# Mutational analysis of a minibinder against peptide deformylase

The target is peptide deformylase from Bacillaceae.

Target sequence: MAVKPVFKFHHPVLKTVCDDIETFDQELLLIAQDMRDTLANYKNGVGLAAPQIGITKRIILIRDQIIVNPVISGAIGEQTVKEGCLSYPGIERQVKRPLSVLVTGRDEHGEEFVSTFKGIEAAIACHEVDHLNGICKVGERTKRVSKTRNKKKKKGA

Starting binder sequence: SKMEVMSFDLAQDVYEDSTPETVGEDIADGAKDIIEEVESVEEAGKYIAMLVQYVYEMQKNAQQ

Modelled complex:
């Protein structure tokens, strides 16, 4: 059990599409404990995805709940949430999320997990599952922001 | 904050577009954009420093 380094923006592992867990064994239990220890090191951390600690497997942690091979379905409604991310320290961005989602998967012991997440919990779930697909909306700008360089590029060189 | 996000987004523009030969000018261009967005010299300096730090960290992290 250990606090692991959390990889930060632009690290290639954060852009990796993670693999499903096929075997529910002792290695999985160790990964789950490392994720819990790592998240607990952050006072305001509410979720973590395995690739953030360098494990390219489909495992997320939402508060106290490990979810293995999570699948999001049944998205209903819309909200805008100010999201942060441990991999993007100091950055918060407004993100559109479903108001309610169904999350299915297994816990770290292989038992079925089925739960409906609503409000902020739905946003947390979408955020962590995005990481498993190499996506973090906190790091995505919608357009280039430099006015000075944009003018230079438009004029050509 | 809005300005922290701006500094980060400017750094990402620099990281994606710059060469060794242009990075200094591209950072200076970002600094001009920051100066135009804030009213205080002291506040502008803060976000310019963040811009530079973000560029450094992006380069470092990408090489790991």
């Amino acid at each position: 059990m250990a606090v692991k380094p959390v990889f930060k923006f632009h690290h290639p592992v954060l852009k990796t599409v993670c693999d499903d867990i096929e075997t529910f064994d002792q290695e999985l239990l160790l990964i789950a404990q490392d994720m819990r220890d790592t998240l607990a090191n952050y006072k305001n951390g509410v979720g973590l995805a395995a690739p953030q600690i360098g494990i390219t497997k489909r495992i997320i942690l939402i508060r106290d709940q490990i979810i293995v091979n999570p699948v999001i379905s049944g998205a209903i409604g819309e909200q805008t949430v100010k999201e942060g991310c441990l991999s993007y320290p100091g950055i918060e961005r407004q993100v559109k999320r479903p108001l309610s989602v169904l999350v299915t998967g297994r816990d770290e012991h292989g038992e079925e997990f089925v739960s409906t997440f609503k409000g902020i919990e739905a946003a947390i779930a979408c955020h962590e599952v995005d990481h498993l697909n190499g996506i973090c909306k906190v790091g995505e700008r919608t357009k280039r922001v430099s006015k000075t360089r944009n003018k230079k590029k438009k004029k050509g060189a | 904050s809005k300005m922290e996000v701006m500094s980060f987004d400017l750094a990402q523009d620099v990281y994606e577009d710059s060469t060794p030969e242009t990075v200094g000018e591209d950072i200076a261009d970002g600094a001009k954009d920051i100066i135009e967005e804030v009213e205080s010299v002291e506040e502008a300096g803060k976000y310019i420093a963040m811009l530079v730090q973000y560029v450094y960290e992006m380069q470092k992290n990408a090489q790991q």

All structures and binding effects described here are computed, and none has been measured.

1. Carrying V5->D/D17->Q, the binder is predicted to interact with the target far more weakly than the starting design, which remains the reference. In the binder's first helix, V5 only grazes target I91, E92 and R93, while D17 forms salt bridges with target R144 and K153. The variant cannot be placed reliably on the target. Removing the charge at position 17 plausibly costs that attraction, but the effects of the two mutations cannot be separated.

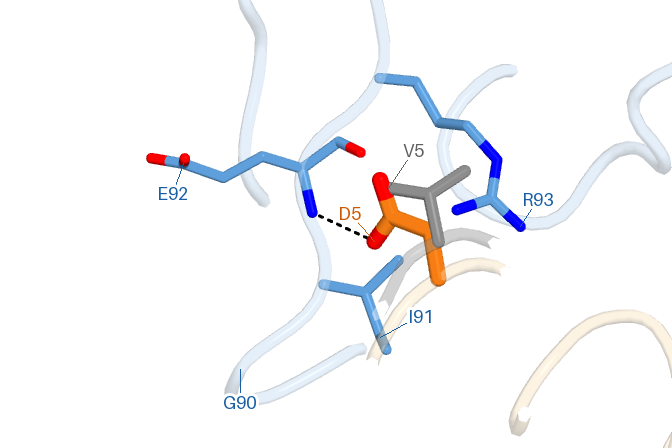
V5->D with target G90, I91, E92 and R93; close-ups show the old side chain in gray, the new one in orange and target residues in blue. Only one of the repeated predictions is pictured each time, with dashes for its possible hydrogen bonds; the discussion ignores those that don't recur across predictions.

2. The likely effect of D9->P is that predicted binding gets much weaker. Binder D9, in helix 1, forms a salt bridge with target R93 and rests against target R141 and V145. No dependable complex emerges for the variant. Proline lacks both the negative charge and the backbone NH used in helical hydrogen bonding, so it may damage the helix as well as the ion pair.

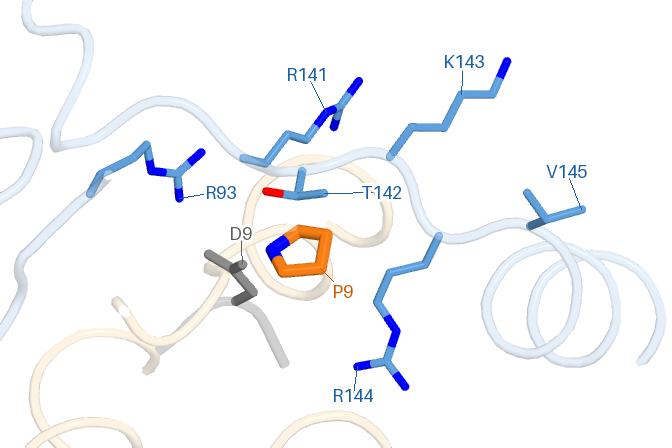
D9->P with target R93 and the stretch from R141 to V145.

3. Variant Q12->E behaves as an improved binder in the prediction and becomes the reference. Binder Q12, in helix 1, lies against target H10 and R141. Glutamate keeps these contacts and adds a hydrogen bond to target H10. Because it has nearly the shape of glutamine, the gain probably comes from this bond and from placing a negative charge beside the arginine.

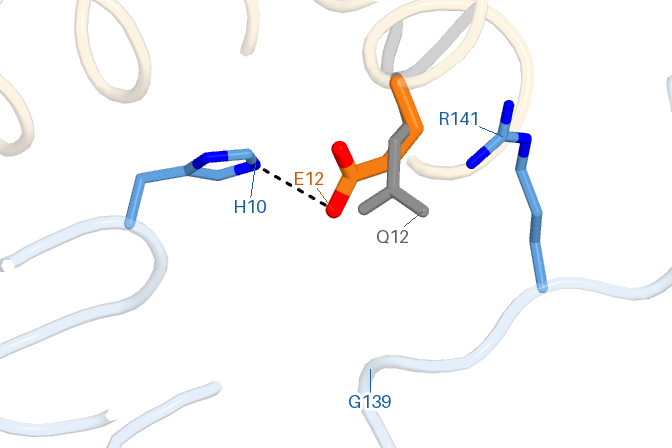
Q12->E with target H10, G139 and R141.

4. With Y15->F/E16->D, the binder is expected to grip the target far less well. In helix 1 of the reference, Y15 leans on target H10, and E16 pairs with target R141 and R144. The mutations remove a ring hydroxyl and shorten an acidic side chain. Both are conservative, and without a trustworthy model of the new complex, the contacts do not explain so large a loss.

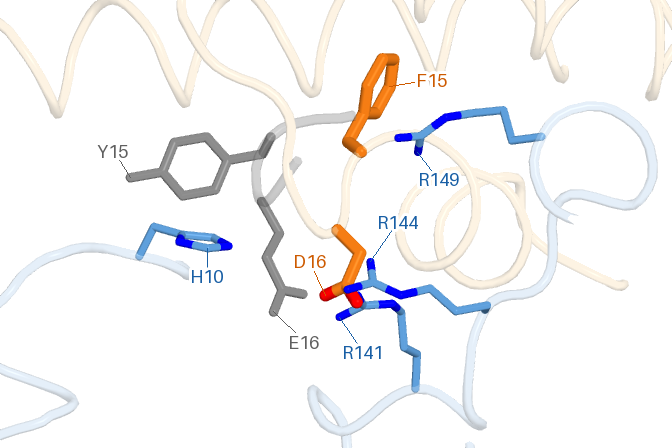
Y15->F/E16->D laid onto the earlier design's pose, with target H10, R141, R144 and R149.

5. For S7->A/E16->D/V41->P, the model expects binding to rise, and all three mutations enter the reference. The shorter D16 keeps the salt bridge to target R141 but gives up that to target R144. Binder positions 7 (helix 1) and 41 (helix 3) make no lasting target contact before or after, so the contacts do not account for the gain. Alanine favors helices and proline can suit a helix start, which suggests an effect on the fold. Aspartate at position 16 is evidently tolerated in this combination.

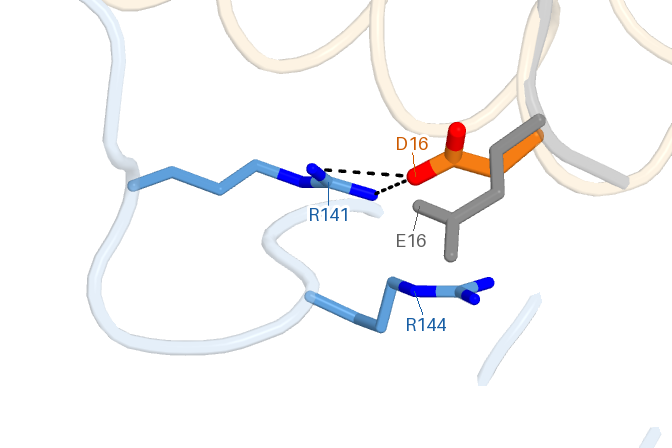
E16->D with target R141 and R144.

6. Carrying F8->Y/D16->E, the binder forms a modelled interaction that is weaker than that of the reference. Binder F8, in helix 1, sits against the hydrophobic target residues F9, Y88 and I91, as does the tyrosine replacing it. E16 recovers the salt bridge to target R144, and binder N61 gains contact with target H11. The loss despite these additions may reflect a polar hydroxyl in a nonpolar site, although the reversion at position 16 could also contribute.

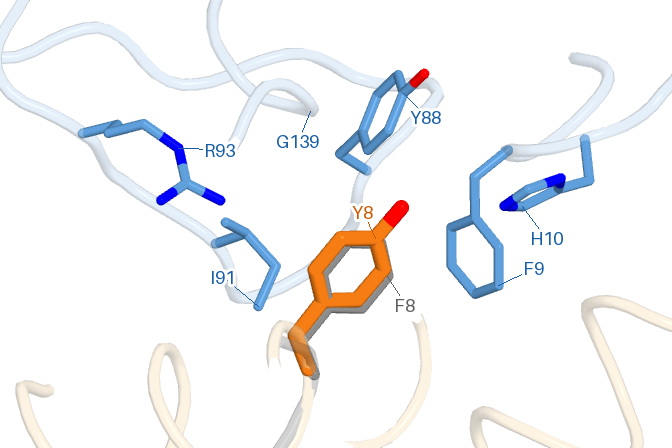
F8->Y with target F9, H10, Y88, I91, R93 and G139.

7. The likely effect of D33->N/M58->Y is much weaker computed binding. Binder D33, in helix 2, hydrogen-bonds to target S146 and T148 and to the backbone of target K147 and T148. M58, in helix 3, contacts target F9 and H10. The variant's placement is uncertain. Asparagine replaces an acceptor oxygen with a donor group and may disrupt the hydrogen bonds, while a rigid tyrosine may fit poorly where flexible methionine lies.

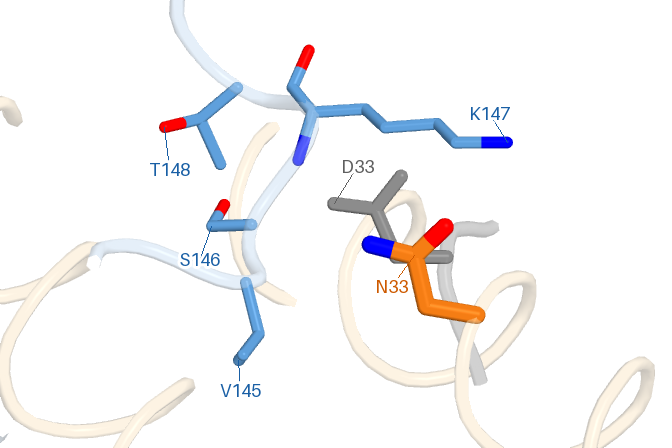
D33->N with target V145, S146, K147 and T148.

8. Variant E4->R/Q59->H is predicted to be an improved binder and is adopted as the reference. Near the start of helix 1, binder E4 touches target G90, and arginine extends the contact to target I91. Position 59, in helix 3, has no persistent target contact as either residue. The longer reach of arginine along this target loop is a plausible cause, but neither mutation is tested alone.

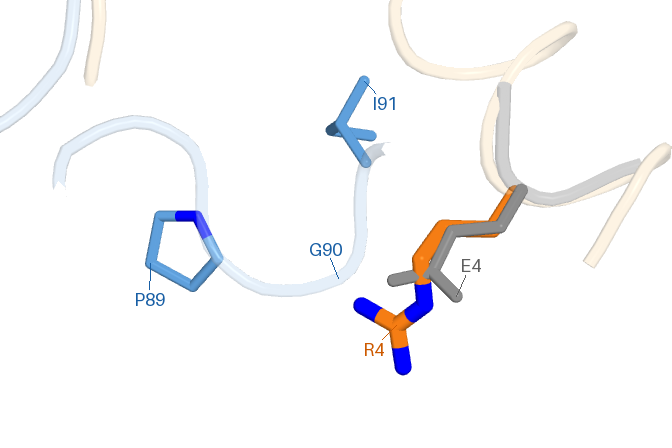
E4->R with target P89, G90 and I91.

9. With D13->R/M58->Y/N61->H, the binder's predicted grip on the target is far worse. Binder D13, in helix 1, pairs with target R141, lies against R144 and hydrogen-bonds to the backbone of V145 and S146. In helix 3, M58 and N61 both meet target F9 and H10, with N61 bonding to the F9 backbone. The variant yields no credible bound arrangement. An arginine facing target arginines would probably be repelled, though the helix 3 mutations may share responsibility.

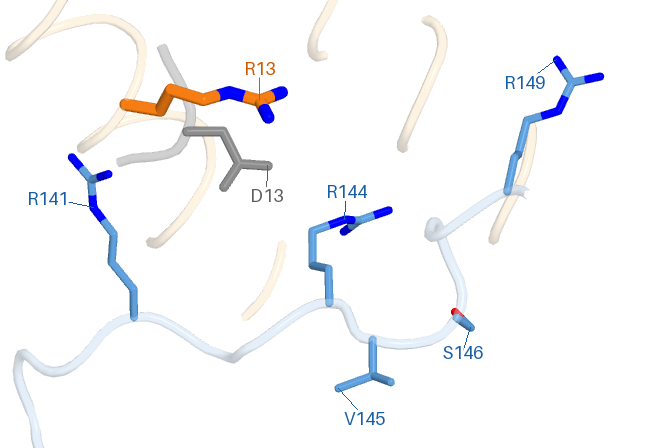
D13->R with target R141, R144, V145, S146 and R149.

10. For V38->A/K60->Y, the model expects binding to rise, and both mutations are carried forward. Binder position 38 lies in the loop after helix 2, and position 60 in helix 3. Neither the old nor the new side chains engage the target consistently. The contacts therefore offer no explanation, and any effect through the binder's shape or reduced positive charge remains conjecture.

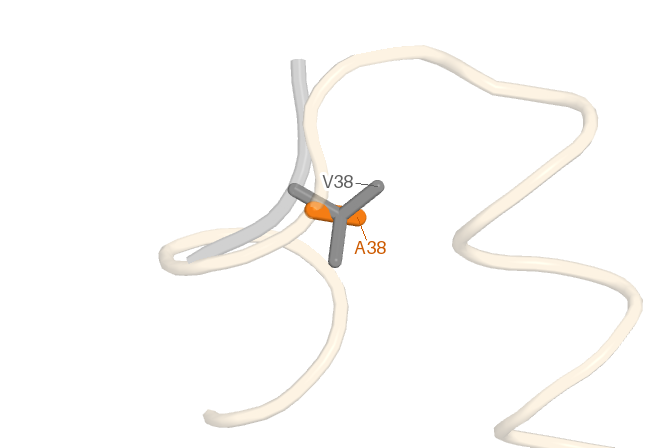
V38->A, with no target residue near enough to be drawn.

11. Carrying D9->E/D33->E, the binder forms a far weaker predicted interaction than the reference does. E9 retains the salt bridge to target R93 but leaves R141 and V145, and E33 loses the whole network with target S146, K147 and T148. Binder L10 also parts from target V145 and S146, and E12 no longer rests against target H10. Both mutations preserve charge, which suggests that side-chain length matters at one or both positions.

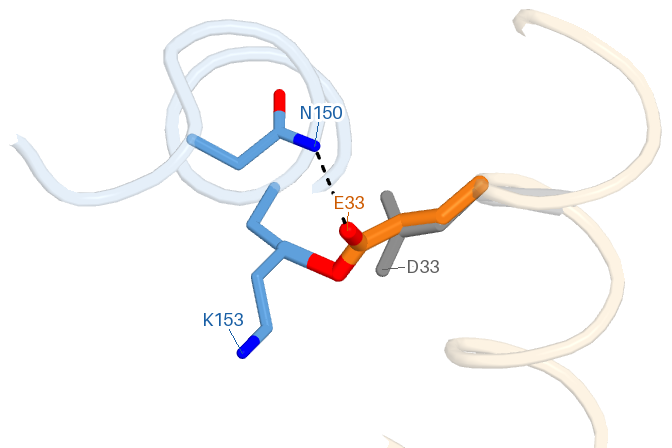
D33->E with target N150 and K153, the old binder laid onto the new pose.

12. The likely effect of D9->E/Y54->V is that modelled binding weakens greatly. Binder E9 keeps target R93 and V145 as partners and trades packing against R141 for a backbone hydrogen bond. In helix 3, V54 still touches target F9, as Y54 does. Binder E12 loses target H10 and gains a salt bridge to target R93, while R4 loses target I91. The longer acid may shift helix 1, or valine may cover target F9 less well than an aromatic ring.

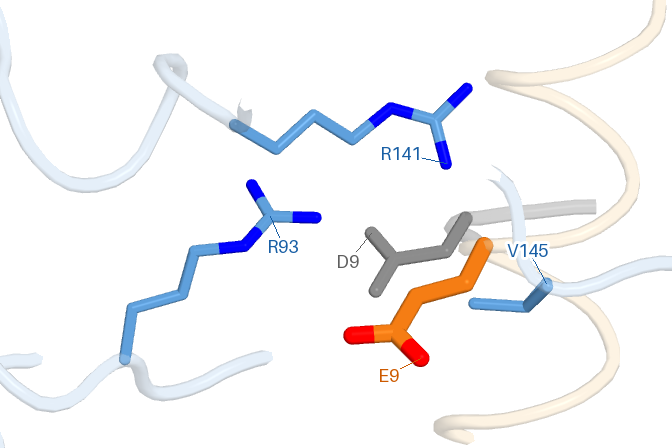
D9->E with target R93, R141 and V145.

13. Variant D16->M behaves as a compromised binder in the calculation. The salt bridge from binder D16 to target R141 gives way to a glancing contact, and binder D9 and E12 lose, respectively, their packing and backbone hydrogen bond with the same arginine. This single mutation suggests that an acid at position 16 helps hold target R141 against helix 1, a role that uncharged methionine fills poorly.

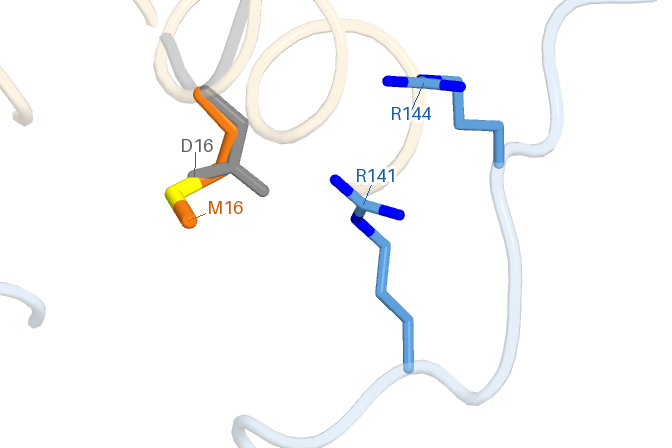
D16->M with target R141 and R144.

14. With V5->H/F8->W, the binder is predicted to hold the target much less firmly. Unlike the loosely engaged valine, H5 settles against target I91 and E92 and bonds to the E92 backbone. W8 retains target F9, Y88 and I91. However, binder D9 loses target R141, and D13 loses its bond to the target S146 backbone. The larger side chains may displace helix 1, gaining local contacts at the expense of others farther along.

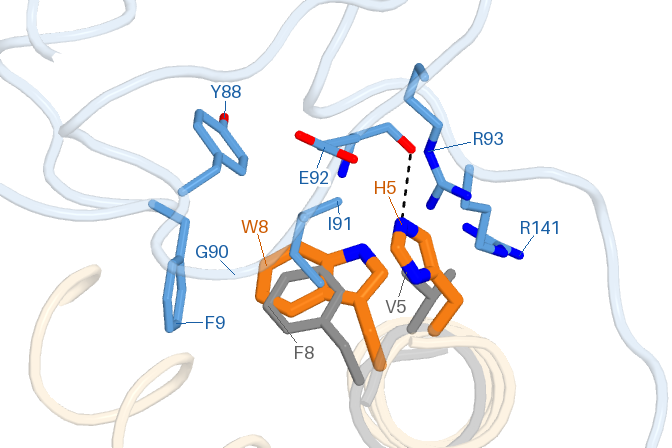
V5->H/F8->W with target F9, Y88, G90 to R93, and R141.

15. For E12->Y/A62->I, the model expects binding to fall sharply. Binder E12 packs and hydrogen-bonds with target H10 and R141, whereas A62, in helix 3, only brushes target H10, H11 and P12. The new contacts cannot be assigned with confidence. Given the benefit of Q12->E, replacing the glutamate with a bulky neutral ring is a likely cause, although isoleucine could also crowd the target.

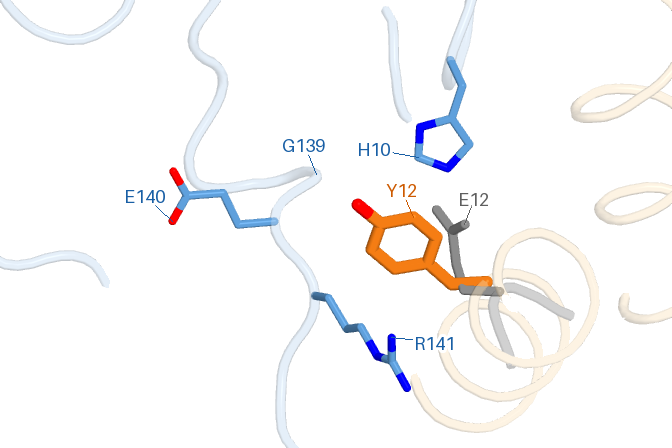
E12->Y with target H10, G139, E140 and R141.

16. Carrying Q64->Y, the binder has a weaker computed interaction with the target than the reference has. Q64, the binder's C-terminal residue, rests against target H11, which tyrosine hardly reaches. An aromatic ring can in principle stack with histidine, but the flexible glutamine appears better able to maintain contact from this position.

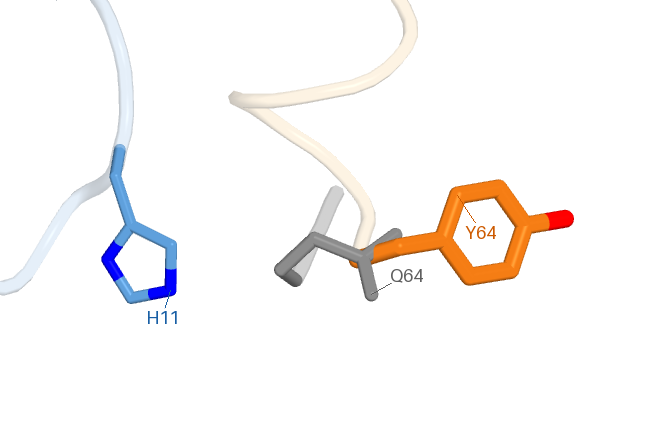
Q64->Y with target H11.

17. The likely effect of F8->E/Y15->L/E57->Q is a large drop in predicted binding. In the reference, F8 contacts target F9, Y88 and I91, Y15 contacts target H10, and E57 in helix 3 contacts target F9. No reliable binding geometry is found for the variant. Placing a carboxylate against the hydrophobic patch is probably costly, but its share of the loss is unknown.

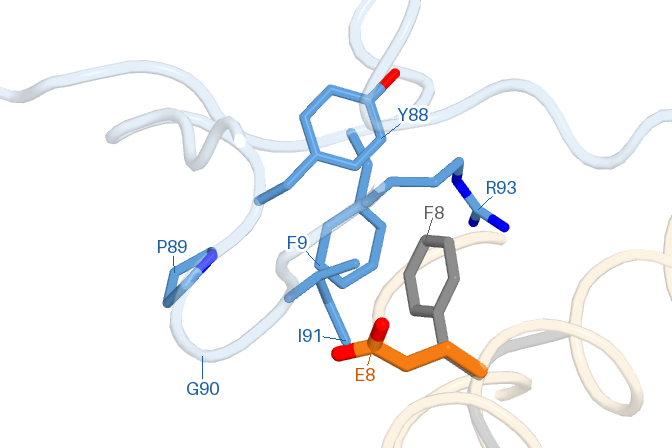
F8->E laid onto the earlier design's pose, with target F9, Y88 to I91, and R93.

18. Variant V5->D/D13->W is modelled as a severely compromised binder. D5 gains a salt bridge to target R93 and a bond to the target E92 backbone. W13 lies against target R141, R144 and R149 but lacks the aspartate's salt bridge and backbone bonds. Binder D9 exchanges target R141 and V145 for a hydrogen bond to T142, binder L10 loses target V145, and D17 gains a salt bridge to target R141. The new contacts apparently cannot replace those around D13.

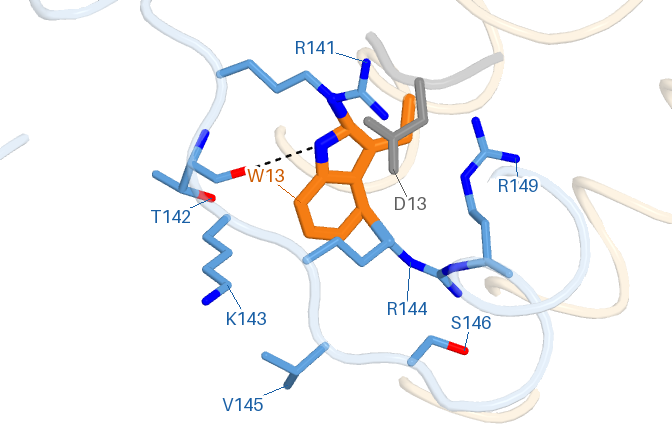
D13->W with target R141 to S146 and R149.

19. With Y15->F/Q64->T, the binder is expected to grip the target less well. Binder F15 preserves the ring contact with target H10, while the shorter T64 scarcely meets target H11. The loosened terminal contact resembles that seen with Q64->Y and may explain the decline, although a role for the Y15 hydroxyl cannot be excluded.

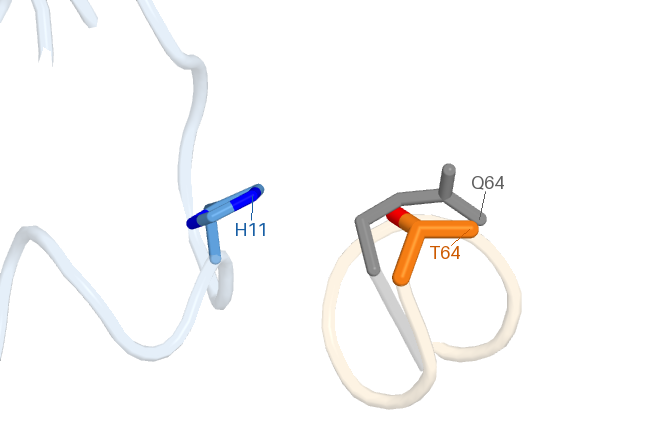
Q64->T with target H11.

The best design overall is variant 10, which carries E4->R/S7->A/Q12->E/E16->D/V38->A/V41->P/Q59->H/K60->Y. It is predicted to bind far better than the starting design, and its interface is modelled with confidence.

Final binder sequence: SKMRVMAFDLAEDVYDDSTPETVGEDIADGAKDIIEEAESPEEAGKYIAMLVQYVYEMHYNAQQ

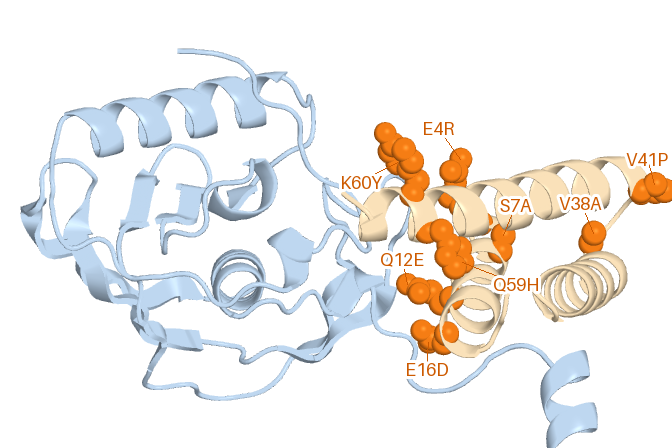
The final complex, with the target in pale blue, the binder in pale orange and side chains that differ from the start as orange spheres.

The predictions favor an acidic binder face against the target's basic C-terminal segment and nearby R93. On helix 1, D9 pairs with target R93, D13 and D16 with target R141, and D17 with target R144, R149 and K153. E12, the only gain traced to a single mutation, links target H10 and R141. On helix 2, E25, D26, D29 and E37 meet target K147, R149 and K152. Aspartate appears preferable at binder positions 9, 13 and 33, and at the latter two it also bonds to the target backbone between V145 and T148.

They also favor phenylalanine at binder position 8 against target F9, Y88 and I91, with L10 beside target V145. Binder Y15, Y54, E57, M58 and N61 surround target F9 and H10, and glutamine at position 64 maintains contact with target H11.

The clearest changes to avoid, each tested alone, are proline at position 9, methionine at 16 and tyrosine at 64. Combined mutations argue less directly against enlarging or charging F8, lengthening D9 or D33, and removing the acids at 12, 13, 17 or 33. Added contacts do not ensure better predicted binding, particularly when existing salt bridges and backbone hydrogen bonds are lost in exchange.